An arginine projects from a helix of the target, a nuclear transport factor 2 family protein from an uncultured Tateyamaria species, beside a hydrophobic patch and a loop rich in proline and histidine. An antibody Fv was modelled against this site. All structures and changes in binding described here were predicted, not measured.

Target: MWRGLPFKLAHCMTLELQPIFDAWGEPDAATRAALVTPALSENFYYADPHAPHPYQGVSAFLDFLTVFAERVPDAAAKIVATSRHNTHARVTLDLTRDGAPMARVQYFIDHDINGKLTRMVGFMGTEDTA

Starting Fv: VH: EVQLVQSGAEVKKPGASVKVSCKASGYTSTNILMHWVRQAPGQGLEWIGYIIPHYDYTTYARKFQGRVTMTADTSTSTVYMELSSLRSEDTAVYYCARSLDLIGNGFEYWGQGTLVTVSS VL: DVQVTQSPSSLSASVGDRVTITCRSSQSLSQYTIFKDLSWYLHKPGKAPQLLIYEASNRASGVPDRFSGSGSGTDFTLTISSLQPEDFATYYCQQDLQGTLTFGQGTKVEIK

A model of the two together, with the target as the first chain:
């Protein structure tokens, strides 16, 4: 019958998300690529209220990060809350610049069974503050 | 360094179509977001839409939805705006304009403008 | 739909005057983005528009110090601290919200 893998162990397979968001504050393009590319699926989908359209693929997402880094130098994105179930996550981030608060943003994230992100959709958010 | 050169003036009859070109000098970059803006005589600036050639993505202002088509030829760094079912009120100078970055942000580079005259 | 209204529609001024133009949006940019994607342009007949200010307050390359922009939320201002002969033109604000653009109706600055 069912093999009985503990449900708790499945949830302990934690996706490392903070390194991806460290890219928001990284001024060097090659370093940004190294931070995000290993964690993203080839067909990664990204949408954000700060962008005019959704982005498809890792290369397009890196193009967005380049523009973000140019517009907001010394930005930092720090996870302040995470909620996970199955292959989904909701992440609340604080965005700062030189330590000063700028915004709180939420991302809804999907990942595959290997832990690579397949989809990340952002919203300006205040509702689920920690 | 960046230059936007548009095709020449057009004279059209009502009901026809016009296709205006805008050639960007010096790049094949995937980070181009190209807008089209017009100004009719005695009127203000009016946004028509934009194209991002690399993603084959377009957005049109509601007023032009159904009459405008934007396309690109990335091998020649050229974008096109085609406006169909022309009317006399479509008489205007049409500009292509490049935003400062892929997100949008002001238009630093403008084409020289293309006068399209629609007359009976 | 975002509505963008400039004030005044026209003004008469002399060389050396301080000129202030206001741009008011029906919706606050801060509801949607951390970016203040409001721009100001100078436009003369027969020429392409010229970018003056981007992101509400940043001067574009080559724009003189007498031009400044300020504001946030729904209210934005272009100031010309000392009007020069080449500054008699029509000025437009432009709001870019998630790829949807709206121009103000324009402000014509005429010689007195």
């Amino acid at each position: 019958m069912w093999r009985g893998l503990p449900f708790k162990l499945a949830h302990c397979m934690t996706l490392e998300l903070q390194p991806i968001f460290d890219a928001w504050g990284e001024p060097d393009a090659a370093t940004r690529a190294a931070l995000v590319t290993p964690a993203l699926s080839e067909n990664f989908y990204y949408a954000d209220p700060h962008a005019p359209h959704p982005y498809q693929g890792v290369s397009a997402f890196l193009d967005f990060l380049t523009v973000f880094a140019e517009r907001v130098p010394d930005a930092a994105a720090k996870i302040v809350a995470t909620s996970r179930h199955n292959t989904h996550a909701r992440v609340t981030l604080d965005l700062t610049r030189d330590g000063a608060p700028m915004a709180r943003v939420q991302y809804f994230i999907d990942h595959d069974i290997n832990g690579k992100l397949t989809r990340m959709v952002g919203f300006m958010g205040t509702e689920d503050t920690a | 360094e960046v230059q936007l050169v548009q095709s020449g003036a057009e004279v059209k009859k009502p009901g026809a179509s016009v296709k205006v070109s805008c050639k960007a000098s010096g790049y094949t970059s995937t980070n181009i977001l190209m807008h089209w803006v017009r100004q009719a005589p005695g009127q203000g600036l009016e946004w028509i839409g934009y194209i991002i050639p690399h993603y084959d993505y377009t957005t049109y202002a509601r007023k032009f939805q159904g009459r405008v088509t934007m396309t690109a030829d990335t091998s020649t760094s050229t974008v096109y705006m085609e406006l169909s079912s022309l009317r006399s009120e479509d008489t205007a100078v049409y500009y292509c304009a490049r935003s400062l970055d892929l997100i949008g942000n002001g238009f630093e580079y403008w084409g020289q403008g293309t006068l399209v005259t629609v007359s009976s | 739909d975002v509505q963008v209204t400039q004030s005044p529609s026209s003004l008469s001024a002399s060389v050396g005057d301080r000129v202030t133009i206001t741009c008011r949006s029906s919706q606050s940019l801060s509801q949607y983005t951390i970016f203040k994607d409001l721009s100001w342009y100078l436009h003369k007949p027969g020429k392409a528009p010229q970018l003056l200010i981007y992101e509400a307050s940043n001067r574009a390359s080559g724009v003189p110090d007498r031009f400044s922009g300020s504001g946030s939320g729904t209210d934005f201002t272009l100031t010309i601290s000392s009007l020069q002969p080449e500054d008699f033109a029509t000025y437009y604000c432009q709001q870019d919200l998630q790829g949807t653009l709206t121009f103000g109706q324009g402000t014509k600055v005429e010689i007195k």

Binder residues carry HC or LC for heavy or light chain, numbered sequentially along each, and unprefixed residues belong to the target. Initially the arginine, R71, formed salt bridges with HC D101, LC D37 and LC E55. CDR-H2 lay against P52 and H53, CDR-H3 against F64 and V67, and CDR-L1 against H50 and F68. Each trial began from the best design so far, called the parent.

Trial 1, LC D37->W in CDR-L1, scored level with the parent. The salt bridge to R71 gave way to indole packing against H50, while HC I103 shifted from R71 to F68. These gains and losses may have cancelled, and the aspartate stayed.

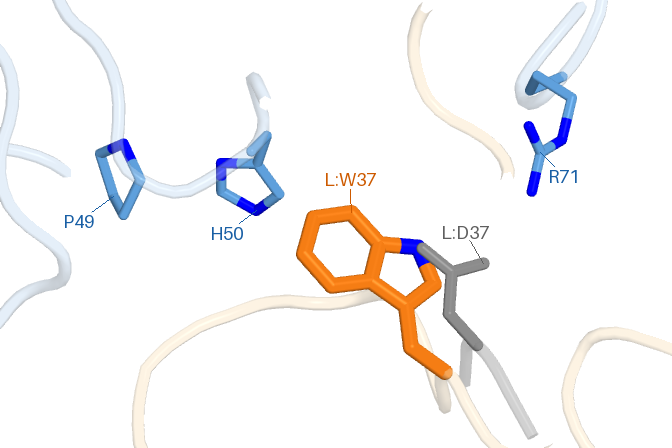
LC D37->W is shown near P49, H50 and R71, with the old side chain gray, the new one orange and target residues blue. Only one of the repeated predictions is pictured each time, with dashes for its possible hydrogen bonds; a bond that most other predictions lack is treated as absent in the text.

In trial 2, LC D37->Y left predicted binding about unchanged and was not kept. Tyrosine gave up the R71 salt bridge and only grazed P49 and H50, while HC L102 reached V67. With either aromatic tolerated, this salt bridge appeared dispensable.

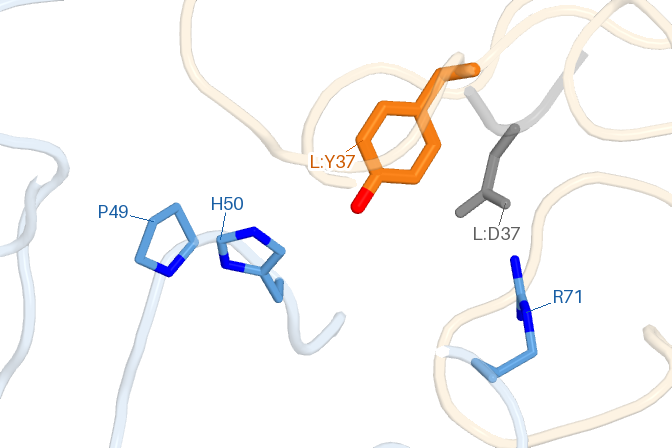
LC D37->Y is shown with target P49, H50 and R71.

Trial 3 paired LC Q98->Y with LC G99->I in CDR-L3 and scored below the parent. The glutamine had brushed P49 and P52, and the glycine P52. The variant could not be placed reliably. Added bulk may have crowded the target loop, but neither replacement could be blamed individually.

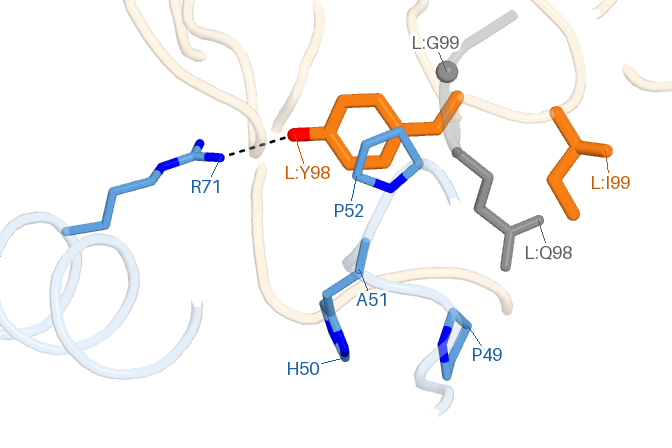
LC Q98->Y and LC G99->I appear with target P49, H50, A51, P52 and R71.

LC E55->A in CDR-L2, trial 4, was predicted to diminish binding. The glutamate had lain against R71 and paired with its charge, whereas alanine is short and neutral. Losing that interaction was a plausible cause, although no dependable structure emerged to confirm it.

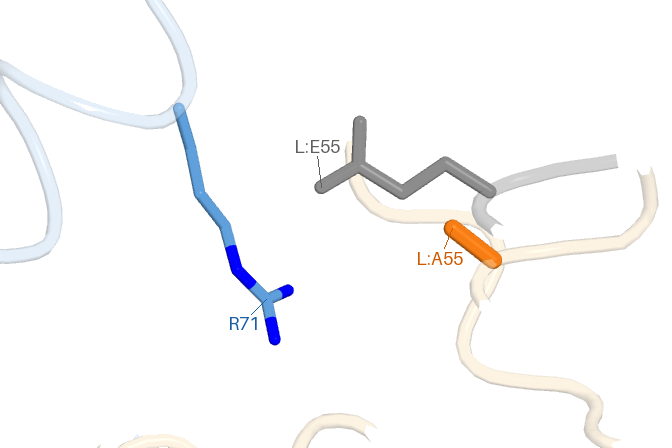
LC E55->A is drawn beside target R71.

Trial 5, HC Y57->E in CDR-H2, was predicted to destabilize the complex. The tyrosine had rested on H53, and the variant's placement was uncertain. A flexible, charged side chain was probably a poor substitute for a flat ring against the histidine.

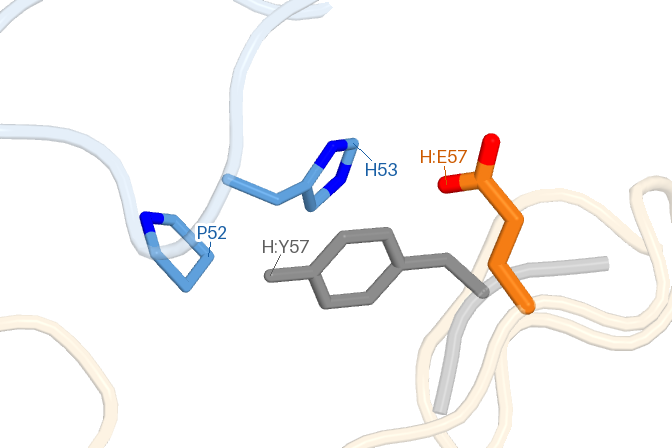
HC Y57->E is shown near target P52 and H53, with the variant laid onto the parent's pose.

With HC G104->L in CDR-H3, trial 6 scored above the parent. Glycine had scarcely reached R71, whereas leucine packed against it. HC L102 gained V67, HC I103 moved from R71 to F68, and LC T33 hydrogen-bonded to H50. LC D37 and LC E55 lost their salt bridges, suggesting that nonpolar cover for the arginine's long side chain, with the accompanying rearrangement, outweighed them. This variant became the parent.

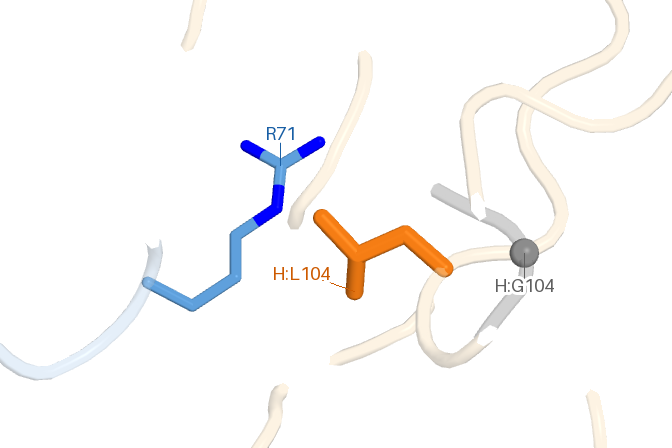
HC G104->L is drawn beside target R71.

Trial 7, HC L102->I in CDR-H3, made no appreciable difference to predicted binding. Leucine had contacted D63 and V67, while isoleucine met P52, F64 and V67, and the LC T33 hydrogen bond disappeared. Either aliphatic shape seemed acceptable, and leucine remained.

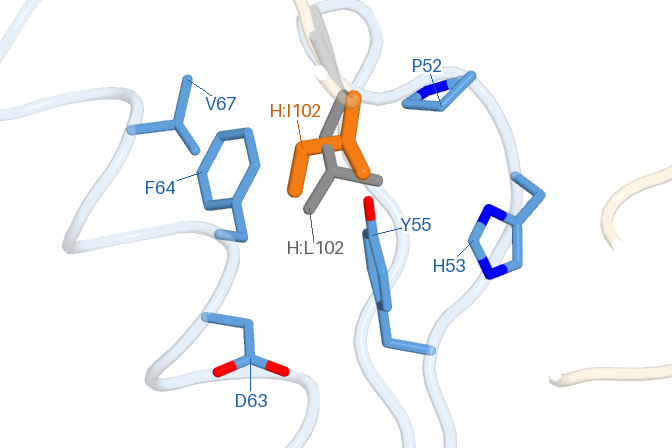
HC L102->I appears among target P52, H53, Y55, D63, F64 and V67.

In trial 8, LC F35->V in CDR-L1 scored far below the parent. The phenyl ring had nestled among H50, F68, R71 and V72, linking the target's loop and helix. Valine was presumably too short to span them, though its contacts could not be modelled with confidence.

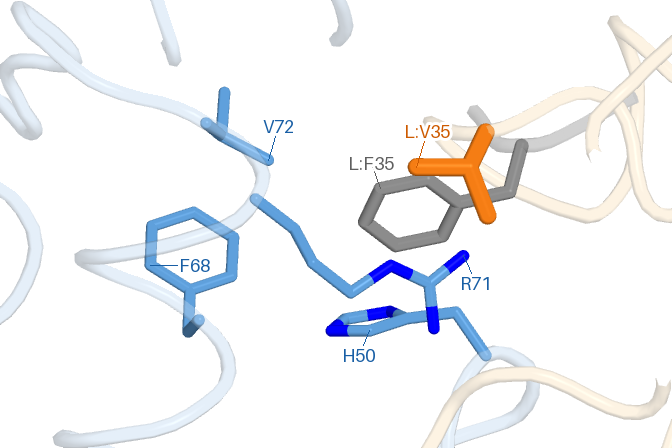
LC F35->V appears among target H50, F68, R71 and V72.

HC L102->S, trial 9, was predicted to diminish binding sharply. Leucine had packed against D63 and V67, and the serine variant found no convincing bound arrangement. Since isoleucine had been tolerated, the likely problem was exchanging hydrophobic bulk for a small polar group.

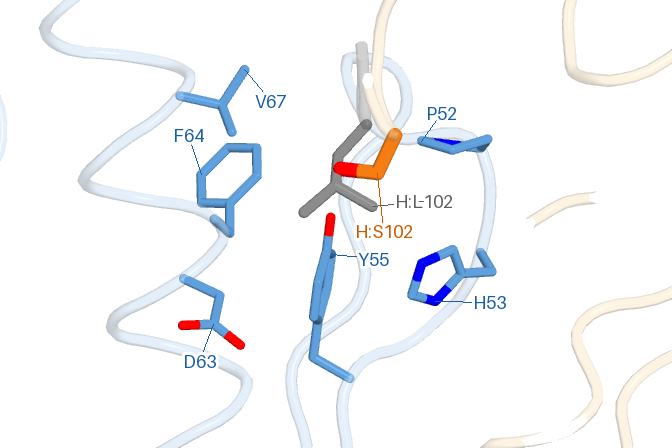
HC L102->S is shown with target P52, H53, Y55, D63, F64 and V67.

Trial 10 introduced LC F35->Y and was predicted to destabilize the complex severely. Tyrosine adds only a hydroxyl to the ring that had touched H50, F68, R71 and V72. There was no trustworthy model, but the pocket may have lacked room or a hydrogen-bond partner for that group. Together with valine, this suggested a close fit to phenylalanine.

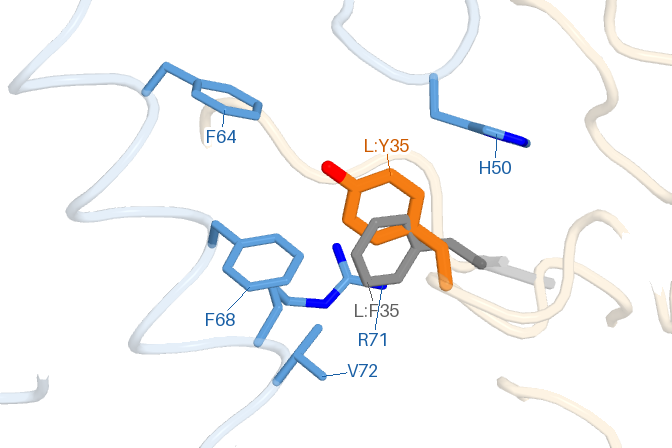
LC F35->Y is shown with target H50, F64, F68, R71 and V72.

HC Y57->W scored about the same as the parent in trial 11 and was not adopted. Tryptophan covered H53 and P54 as tyrosine had, although LC T33 lost its hydrogen bond. Set against the glutamate result, this pointed to a preference for an aromatic face.

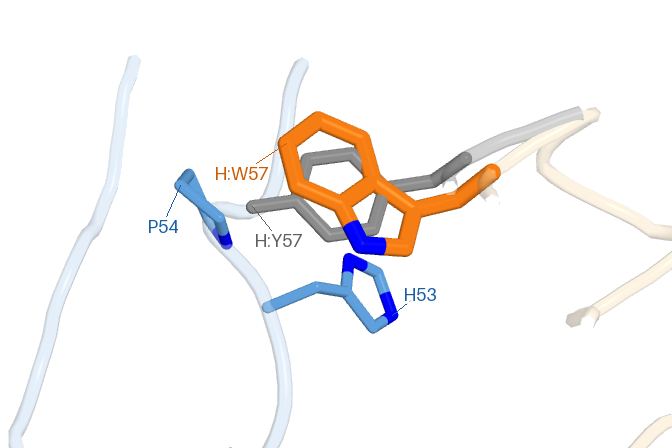
HC Y57->W is drawn beside target H53 and P54.

Trial 12, LC T33->L in CDR-L1, scored below the parent. Leucine could not reproduce threonine's side-chain hydrogen bonding, and with the variant's position unresolved, the fate of the bond to H50 was unknown. That bond had vanished without penalty in trials 7 and 11, so leucine's size or hydrophobicity may have mattered more.

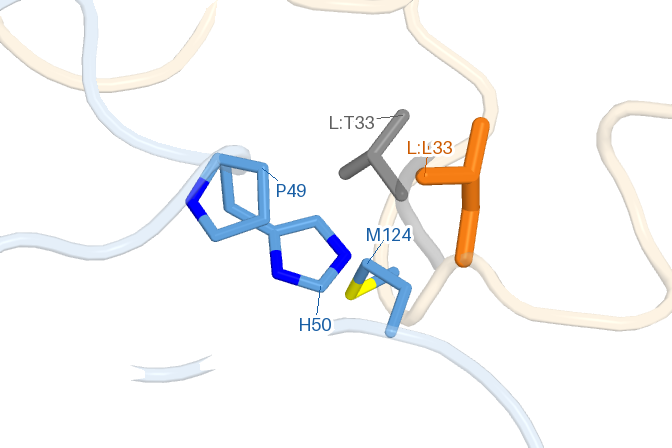
LC T33->L appears with target P49, H50 and M124.

In trial 13, HC Y55->D in CDR-H2 was predicted to boost binding. Tyrosine had touched H53 and A60 and hydrogen-bonded to D63, while aspartate packed against H53 and hydrogen-bonded to it. HC I52 and HC L102 gained P52, whereas HC Y57 left P54, HC L102 left D63, and LC T33 lost its bond to H50. A carboxylate plausibly suited the histidine, and the replacement was carried forward.

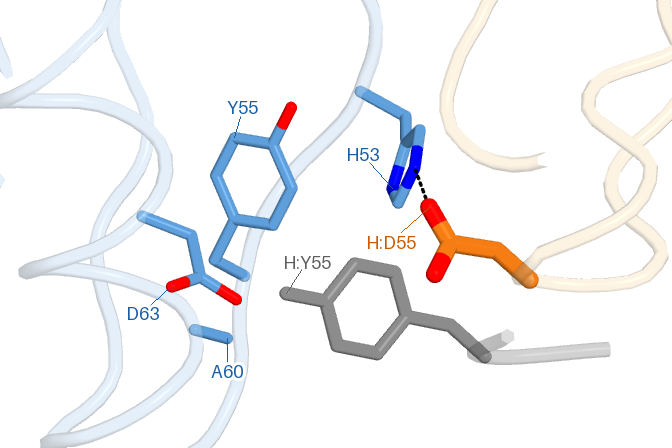
HC Y55->D appears with target H53, Y55, A60 and D63.

Trial 14 combined HC I52->D in CDR-H2 with HC I103->M in CDR-H3 and scored above the parent. HC D52 exchanged isoleucine's P52 contact for packing and a hydrogen bond with H53, taking over from HC D55. Methionine kept F64, V67 and F68 and extended to H50 and R71. HC Y50 gained H53, HC Y57 regained P54 and LC T33 met P49, while LC I34 lost F68. This trial alone could not apportion credit, and both replacements entered the parent.

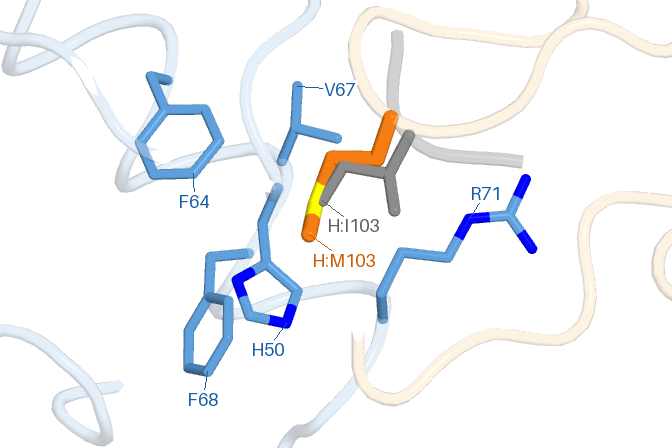
HC I103->M is shown among target H50, F64, V67, F68 and R71.

HC L33->N in CDR-H1, trial 15, was predicted to diminish binding. Leucine had sat against P52, which asparagine hardly reached, and LC T33 lost P49. The LC E55 salt bridge to R71 returned, but apparently did not compensate for the lost nonpolar contact with the proline rings.

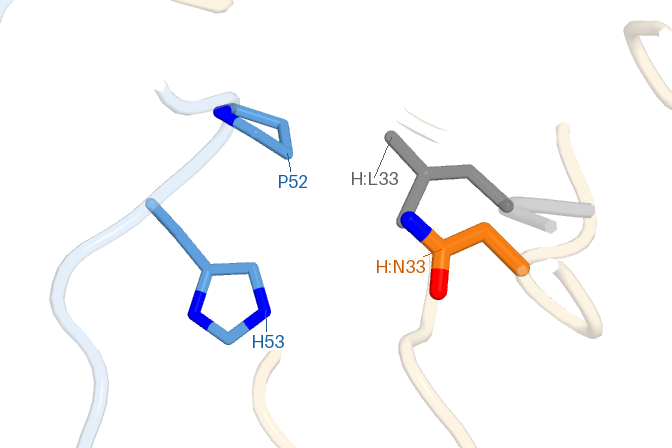
HC L33->N is drawn beside target P52 and H53.

Trial 16, the reversion HC M103->I, was predicted to stabilize the complex and was kept. Isoleucine held F64, V67 and F68 but relinquished H50 and R71. LC F35 gained F68, while LC T33 lost P49 and H50. The contacts did not clearly explain the gain, though a stiffer, branched side chain may have fitted better. Because this design differed from that of trial 13 only by HC I52->D, the aspartate appeared responsible for the improvement in trial 14.

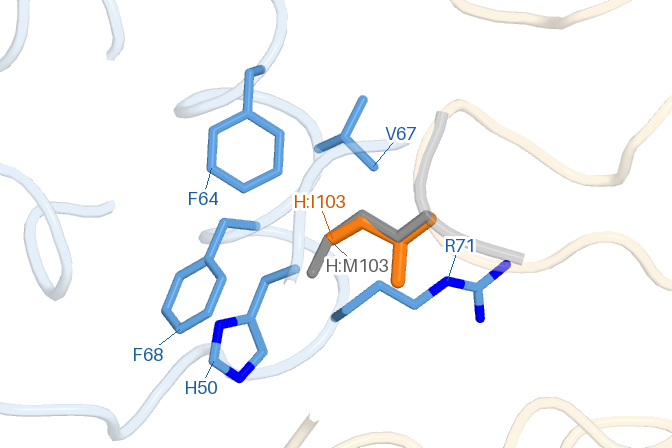
HC M103->I is shown among target H50, F64, V67, F68 and R71.

The trial 16 design was the best overall, carrying HC I52->D, HC Y55->D and HC G104->L. It scored far above the start, and its interface was predicted with moderate confidence.

Final Fv: VH: EVQLVQSGAEVKKPGASVKVSCKASGYTSTNILMHWVRQAPGQGLEWIGYIDPHDDYTTYARKFQGRVTMTADTSTSTVYMELSSLRSEDTAVYYCARSLDLILNGFEYWGQGTLVTVSS VL: DVQVTQSPSSLSASVGDRVTITCRSSQSLSQYTIFKDLSWYLHKPGKAPQLLIYEASNRASGVPDRFSGSGSGTDFTLTISSLQPEDFATYYCQQDLQGTLTFGQGTKVEIK

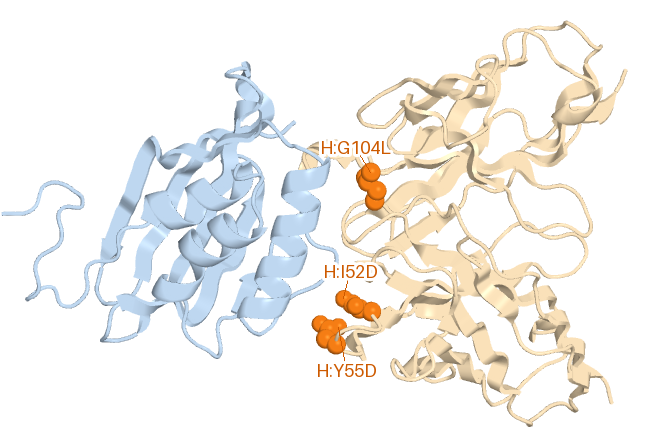
The final complex is shown with the target pale blue, the binder pale orange and side chains that differ from the start as orange spheres.

Along the helix, the predictions favored hydrophobic side chains: leucine or isoleucine at HC 102 against V67, isoleucine over methionine at HC 103 against F64, V67 and F68, and leucine at HC 104 against R71. They strongly preferred phenylalanine at LC 35. HC D101 retained its salt bridge to R71, and LC I34 its backbone hydrogen bond to H50, though neither was varied.

At the target loop, they favored aspartate at HC 52 to hydrogen-bond with H53, an aromatic ring at HC 57, and leucine at HC 33 against P52, whose backbone was held by the untested HC Y50. Aspartate was also preferred to tyrosine at HC 55, although it ended without a direct contact.

The predictions weighed most heavily against valine or tyrosine at LC 35 and serine at HC 102. They also disfavored glutamate at HC 57, asparagine at HC 33, leucine at LC 33, alanine at LC 55 in the starting design, and enlarging LC 98 and LC 99 together.